Mutating a nanobody against phage phiCTP1 Gp74

The target is Gp74 of Clostridium phage phiCTP1, possibly a single domain of it.

Target sequence: MANHTTLNKPRVQDNGHNHKPIGTRSEDISSAFERDVDKAFRELEKLLLSKHRDYGPRNIADAPGGAINGLRVRMHDKLARINNLVDNNKNPEHESLEDSFKDMANYAIIGLLVLRDKWDK

Starting nanobody, numbered sequentially along the chain: EVQLVESGGGLVQPGGSLRLSCTTSTSIFSEMALGWYRQAPGKQRELVASIFSNGSTLYADSMKGRFTISRDNARNTVFLEMNNLTTEDTAVYYCNAFLDLGLLGLLDYWGQGTQVTVSS

Predicted starting complex, target first:
């Protein structure tokens, strides 16, 4: 019964369940998964906003060939690093596998903002 | 401090070929993503090609089939082979190297450029 809240909820609401409590064990399992998803989105939001504050929008907005092309280059690089970590089972000095997935996710979000004309310069 | 030095530009006739080279002094070359960009007079800088640490490549659509990017990690060098050149390829060509550090930011280095002029 939690399939309507999993991926579309954490950016708007911090801790909402949209059903009346039934008060038993299945709520705990669903609630734990929903909390884990919410936590991941909160981490991504904090990271995106922190990088935007520290670096501003221009390194993506003004990328040669346009913002979407710049994101293609960055996302291609991240996938190459993910593949190298998986194939060689090594942690590069500068970035973990988790860090690479966080960056990939936020590049996708930035891409949505660019397409919607909502990525500030 | 990372320095990128381009060479191989010059004058060439239409239909001709050139090979650009870019050499860097960094010990982390094999981890970096490398690219060639160009800027024609009065135009914005645009991607020509990128090559990534695993050897995969990305080309601007208009360059596909005529231009080839490659890297030699042992010599810290990235190349651009340009074939079937036309006057529309006249531009300053820039080498780029970057390393994505995630939360620490992006190391993003540019060379000073090498002029390619295609003229009969």
């Amino acid at each position: 019964m939690a399939n309507h809240t999993t991926l579309n909820k954490p950016r708007v609401q911090d801790n909402g369940h949209n059903h009346k409590p039934i008060g038993t064990r299945s709520e705990d399992i669903s609630s734990a998964f929903e909390r884990d998803v919410d936590k991941a989105f909160r981490e991504l939001e904090k990271l995106l906003l922190s990088k935007h504050r520290d670096y501003g929008p221009r390194n993506i907005a003004d990328a040669p060939g346009g913002a979407i092309n710049g994101l293609r280059v960055r996302m291609h690089d991240k996938l190459a690093r993910i593949n190298n970590l998986v194939d060689n089972n090594k942690n590069p000095e500068h970035e973990s596998l988790e860090d690479s997935f966080k960056d990939m996710a936020n590049y996708a979000i930035i891409g949505l903002l660019v397409l919607r004309d909502k990525w500030d310069k | 401090e990372v320095q990128l030095v381009e060479s191989g530009g010059g004058l060439v006739q239409p239909g001709g070929s050139l090979r650009l080279s870019c050499t860097t002094s960094t010990s982390i070359f094999s981890e970096m993503a490398l690219g060639w960009y160009r800027q024609a007079p009065g135009k914005q800088r645009e991607l020509v090609a990128s090559i990534f640490s695993n050897g995969s490549t990305l080309y601007a659509d208009s360059m596909k089939g005529r231009f080839t990017i490659s890297r030699d990690n042992a010599r810290n060098t990235v190349f651009l082979e340009m074939n079937n050149l036309t006057t529309e390829d006249t531009a300053v060509y820039y080498c780029n190297a970057f390393l994505d550090l995630g939360l620490l930011g992006l190391l993003d280095y540019w060379g000073q450029g090498t002029q390619v002029t295609v003229s009969s």

All structures and binding verdicts here come from computation, not experiment.

How does Phe52→His, in the binder's CDR2, compare with the starting design, the first reference?

Result: It is inferior by the score. Phe52 lies against the target's helical residues Val73, His76 and Asp77, whereas histidine yields no reliable model of the complex. A smaller, more polar ring may cover this patch poorly.

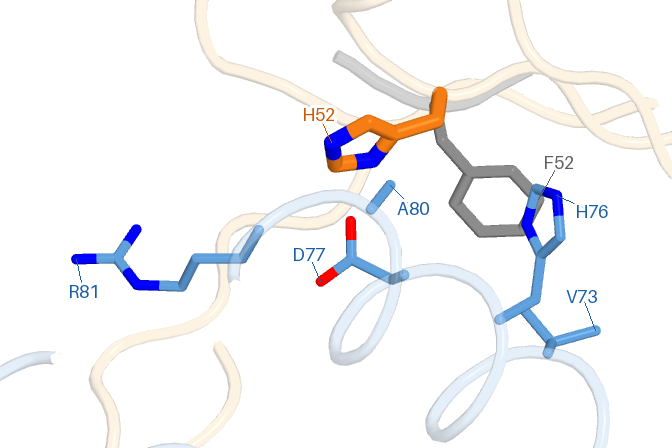
Phe52→His near target Val73, His76, Asp77, Ala80 and Arg81, with the old side chain gray, the new one orange and the target's residues blue. Dashes in these pictures mark polar contacts in a single prediction; the text goes by what most predictions agree on, which may be fewer bonds.

What does the binder mutation Phe52→Thr do?

Result: By the score, this candidate is inferior. Its placement on the target is uncertain, and short, branched threonine probably cannot span the surface that the ring covers.

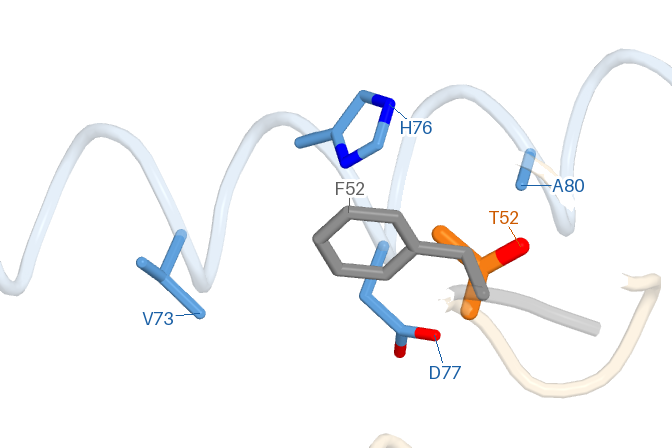
Phe52→Thr beside target Val73, His76, Asp77 and Ala80.

What about Ser53→Lys, next door in CDR2?

Result: The candidate is inferior to the reference. Serine has no consistent target contact to lose, and lysine gives no dependable pose, so the contacts leave this unexplained.

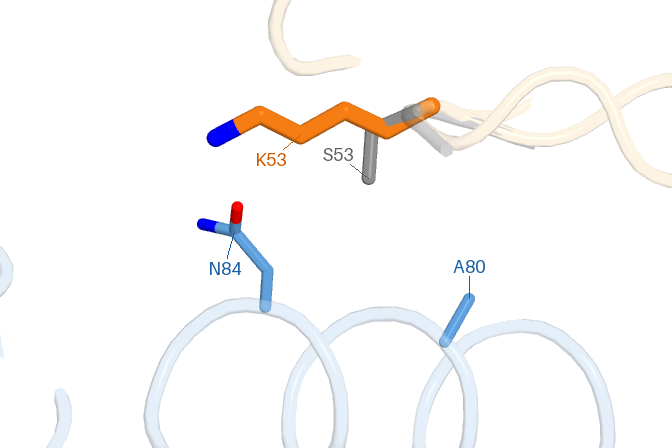
Ser53→Lys near target Ala80 and Asn84.

How does Phe52→Gln fare in the binder?

Result: This too is inferior by the score, and the complex cannot be modelled with confidence. Glutamine has reach, but presumably lacks the broad nonpolar face that phenylalanine offers the helix.

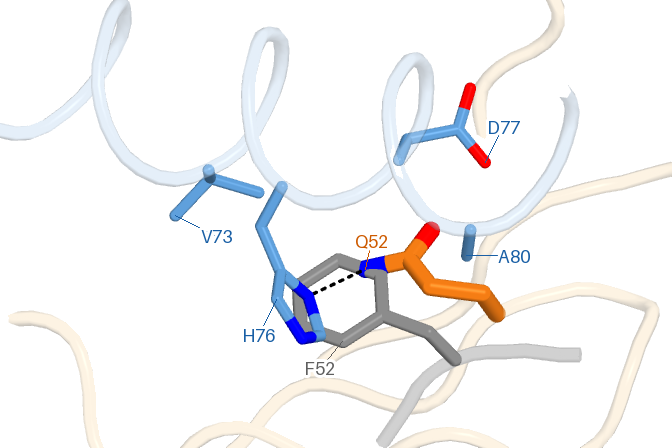
Phe52→Gln beside target Val73, His76, Asp77 and Ala80.

What happens with Leu103→Ile and Leu106→Glu together in the binder's CDR3?

Result: The pair is superior by the score and becomes the reference. Leu103 rests on target Leu47, while Ile103 nestles against target Lys51, Asn106, Tyr107 and Ile110 and makes a backbone hydrogen bond to target Asp103. Leu106 only grazes target Arg74, but Glu106 forms a salt bridge with it and hydrogen-bonds to target Asn59.

Nearby, binder Leu104 gains packing on target Lys51 and His52, and binder Phe98 shifts from target Val73 to Arg74. Fuller packing and an acid facing a base are both plausible benefits, but neither mutation is tested alone.

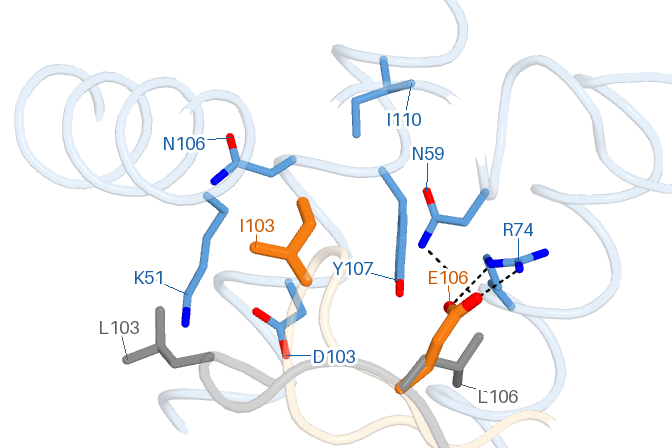
Leu103→Ile and Leu106→Glu among target Lys51, Asn59, Arg74, Asp103, Asn106, Tyr107 and Ile110, with the old binder overlaid on the new pose.

How does Tyr59→Gln, in the binder's CDR2, compare?

Result: It is about level by the score, so the reference stays. Tyrosine just brushes target Arg72, and glutamine makes no lasting contact, suggesting that this position contributes little. New contacts from binder Leu47 to target Asn69 and binder Ser53 to target Asn84 bring no net gain.

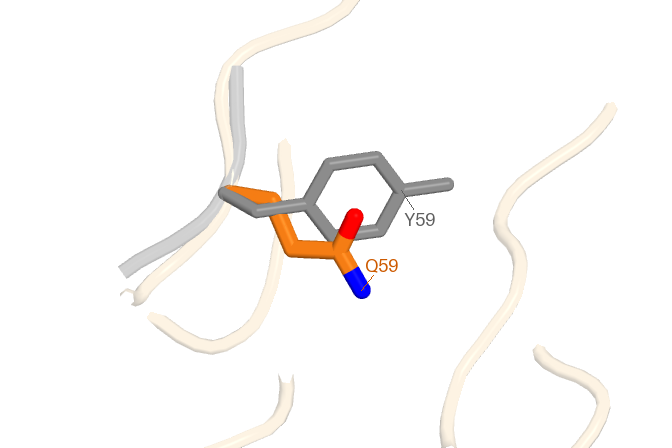
Tyr59→Gln, with no target residue near enough to draw.

What follows from combining Ser56→Ala in CDR2 with Phe98→Tyr in CDR3?

Result: The score marks this candidate as inferior. Binder position 56 loses its faint touch on target His76. Tyr98 keeps the ring's packing on target Arg74 and Asp77 and adds a hydrogen bond to target Tyr107, and binder Gly102 gains a backbone bond to target Lys51.

However, binder Ile103 loses its packing on target Lys51, Asn106 and Tyr107. That loss may outweigh the new bonds, though it cannot be pinned on either mutation.

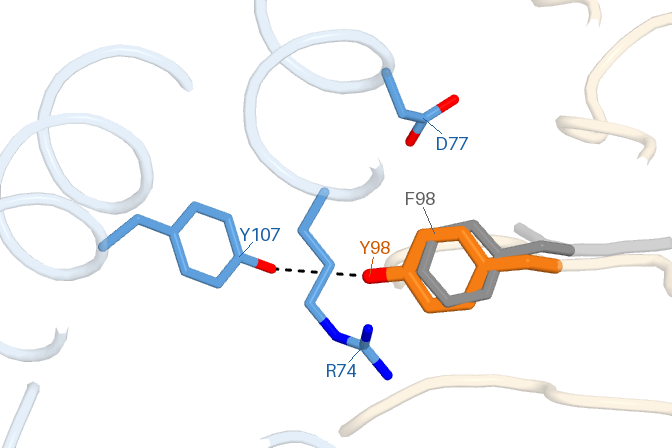
Phe98→Tyr beside target Arg74, Asp77 and Tyr107.

What is the effect of Asn54→Asp in the binder's CDR2?

Result: Superior by the score, it becomes the new reference. Aspartate keeps asparagine's packing on target Ala80 and adds a hydrogen bond to target Asn83. Binder Ser53 also bonds to target Asn84, while binder Ile103 slips off target Ile110. A carboxylate of nearly the same size as the old amide seems well placed to accept a bond from this polar stretch of helix.

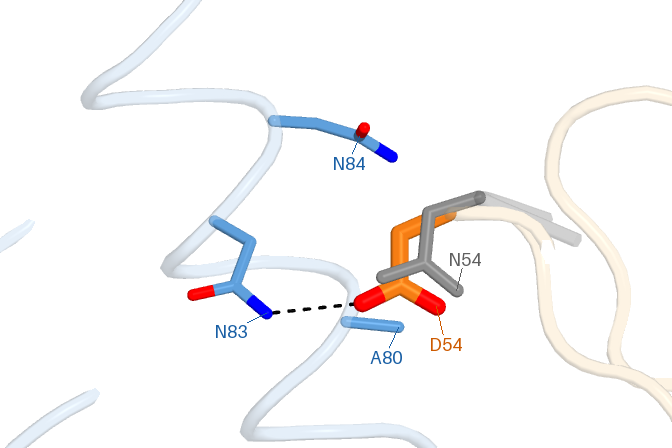
Asn54→Asp near target Ala80, Asn83 and Asn84.

How does the binder respond to Phe98→Lys in CDR3?

Result: It is far inferior by the score. Phe98 packs against target Arg74 and Asp77, and with lysine no trustworthy pose emerges. Losing the ring and bringing a positive charge near Arg74 could both contribute.

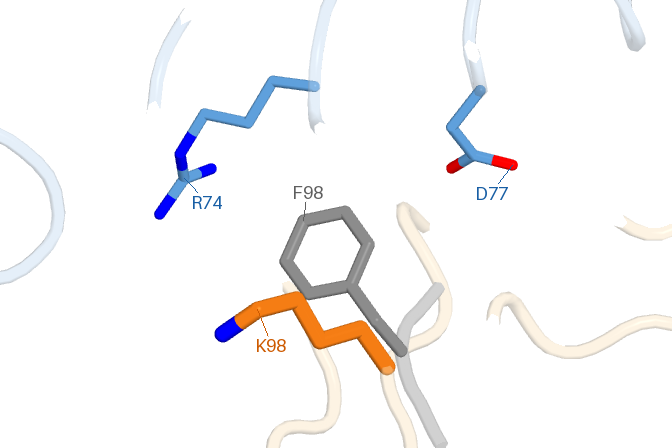
Phe98→Lys beside target Arg74 and Asp77.

What comes of Leu104→Val in the same loop?

Result: The score is essentially unchanged, and the reference keeps leucine. Leu104 only skims target Tyr55, whereas Val104 hydrogen-bonds to it through the backbone, which needs no particular side chain. Binder residues 101 to 103 gain contacts with target His94, Lys51 and Leu47, while binder Glu106 loses packing on target Asn59. The loop appears to accommodate either aliphatic residue.

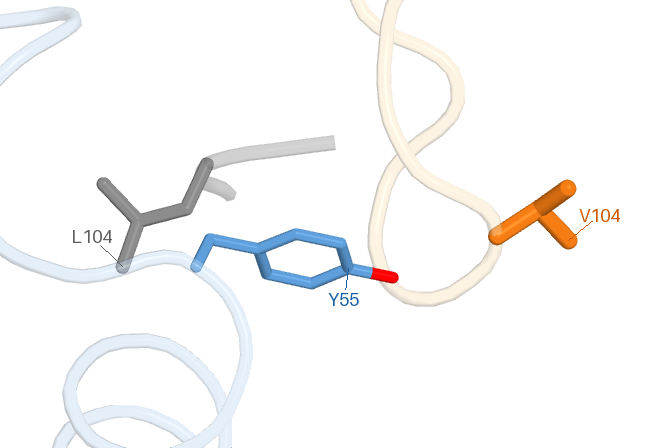
Leu104→Val near target Tyr55, with the old binder overlaid on the new pose.

How does Asp54→Phe in the binder's CDR2 turn out?

Result: Phenylalanine is inferior by the score. It packs on target Ala80, Arg81 and Asn84 but gives up the hydrogen bond to Asn83. Binder Ser53 loses its bond to target Asn84, and binder Asp100 its packing on target Lys78. Despite gains at binder Glu31, Leu47 and Leu58, added bulk seems a poor exchange for polar pairing here.

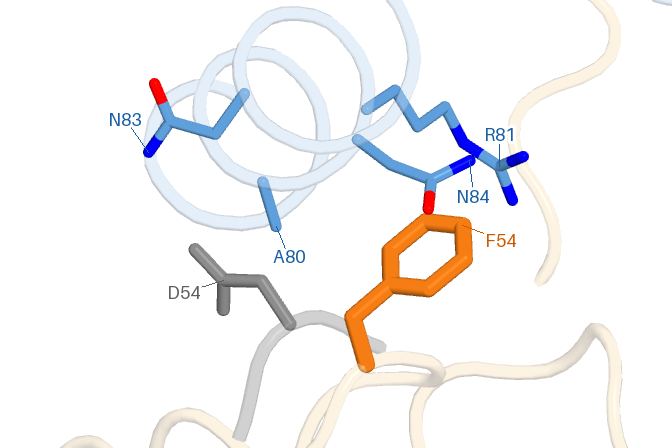
Asp54→Phe among target Ala80, Arg81, Asn83 and Asn84.

What does Phe52→Asn do in the current reference?

Result: The candidate is far inferior by the score, with no credible pose to replace the packing on target Val73, His76 and Asp77. Like histidine, threonine and glutamine, asparagine is smaller and more polar than phenylalanine, which points to a need for a large hydrophobic side chain.

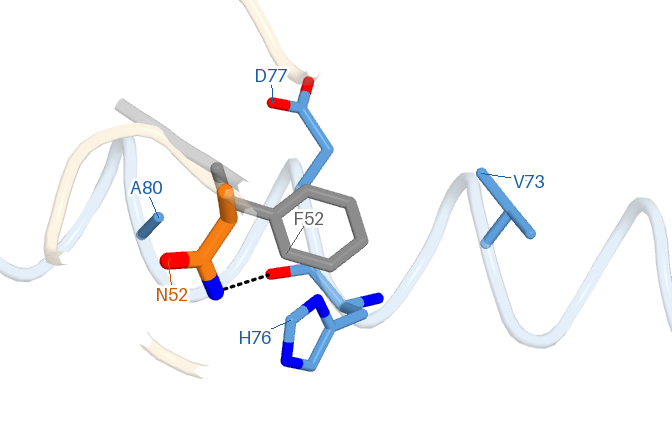
Phe52→Asn beside target Val73, His76, Asp77 and Ala80.

And Ser50→Lys, in the binder's CDR2?

Result: By the score it is far inferior. Serine makes only glancing contact with target Val73, and the lysine complex is too uncertain to interpret. A long, charged chain may not fit beside that nonpolar residue.

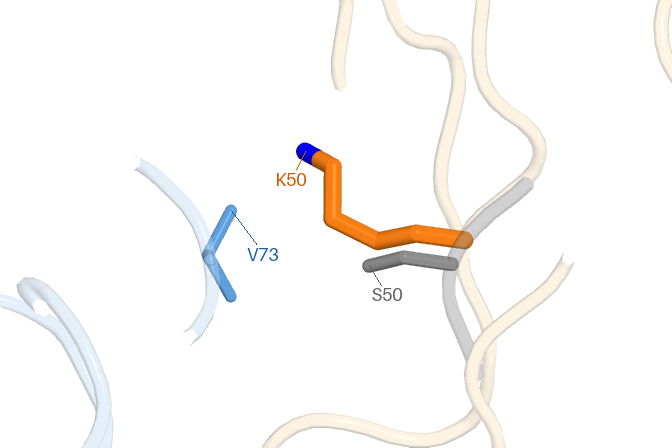
Ser50→Lys near target Val73.

How does Ala33→Lys in the binder's CDR1 perform?

Result: It also proves far inferior by the score. Alanine lightly touches target Asp77, but lysine produces no convincing pose, despite its opposite charge to that aspartate. Lack of room is a possible cause.

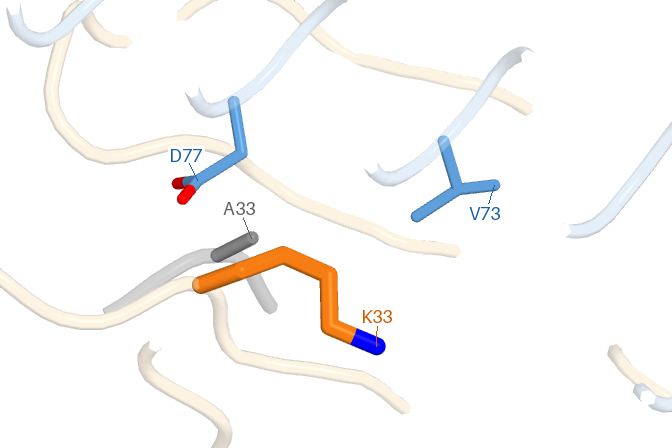
Ala33→Lys near target Val73 and Asp77.

What changes with Asp100→Gln in the binder's CDR3?

Result: This candidate is superior by the score and takes over as the reference. Asp100 forms a salt bridge with target Lys78 and a hydrogen bond to target Tyr107, but sits close to the like-charged target Asp103. Gln100 gives up the salt bridge, keeps the Tyr107 bond and adds bonds to target Asp77 and the backbone of Arg74, while packing on Arg74, Lys78 and Tyr107.

Binder Leu58 and Phe98 gain packing on target Val73, and binder Ile103 on target Ile110, though binder Glu106 loses its bond to target Asn59. The neutral amide probably helps by removing repulsion and donating hydrogen bonds that a carboxylate cannot.

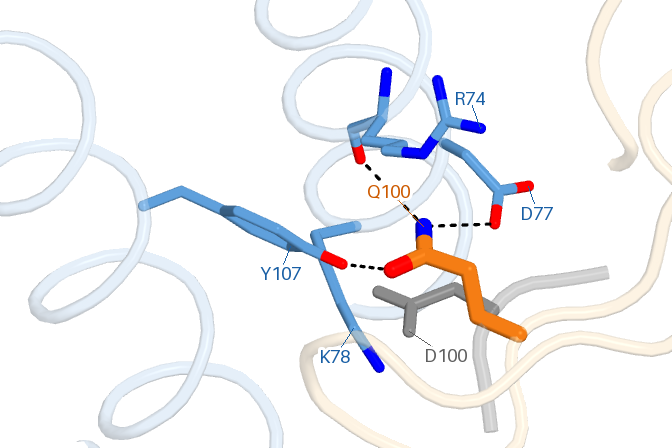
Asp100→Gln among target Arg74, Asp77, Lys78 and Tyr107.

The best design overall carries Asn54→Asp, Asp100→Gln, Leu103→Ile and Leu106→Glu. It is far superior to the start by the score, and its interface is predicted with confidence.

Final sequence: EVQLVESGGGLVQPGGSLRLSCTTSTSIFSEMALGWYRQAPGKQRELVASIFSDGSTLYADSMKGRFTISRDNARNTVFLEMNNLTTEDTAVYYCNAFLQLGILGELDYWGQGTQVTVSS

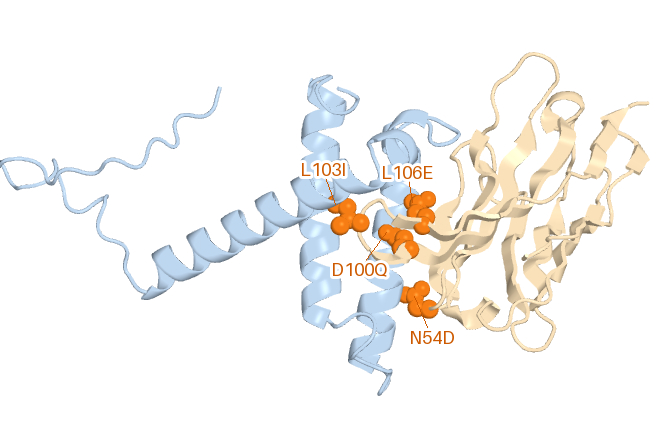
The final complex, with the target pale blue, the binder pale orange and the mutated side chains as orange spheres.

The predictions favor a binder that covers the target helix from Arg72 to Asn84. Phenylalanines at binder positions 52 and 98, supported by Leu58, provide the packing around target Val73 and Asp77. A small hydrogen-bond acceptor at binder 54 suits target Asn83, and a neutral amide at binder 100 suits the site among target Arg74, Asp77 and Tyr107.

The models also favor, as a pair, binder Ile103 against target Lys51, Tyr107 and Ile110 and binder Glu106 opposite target Arg74. Binder 104 accepts leucine or valine, and 59 accepts tyrosine or glutamine. Framework residues Tyr37, Arg45 and Trp110 of the binder rest on target Pro64, but remain untested.

The predictions argue against smaller polar residues at binder 52, a bulky ring at 54, and lysine at 33, 50, 53 or 98.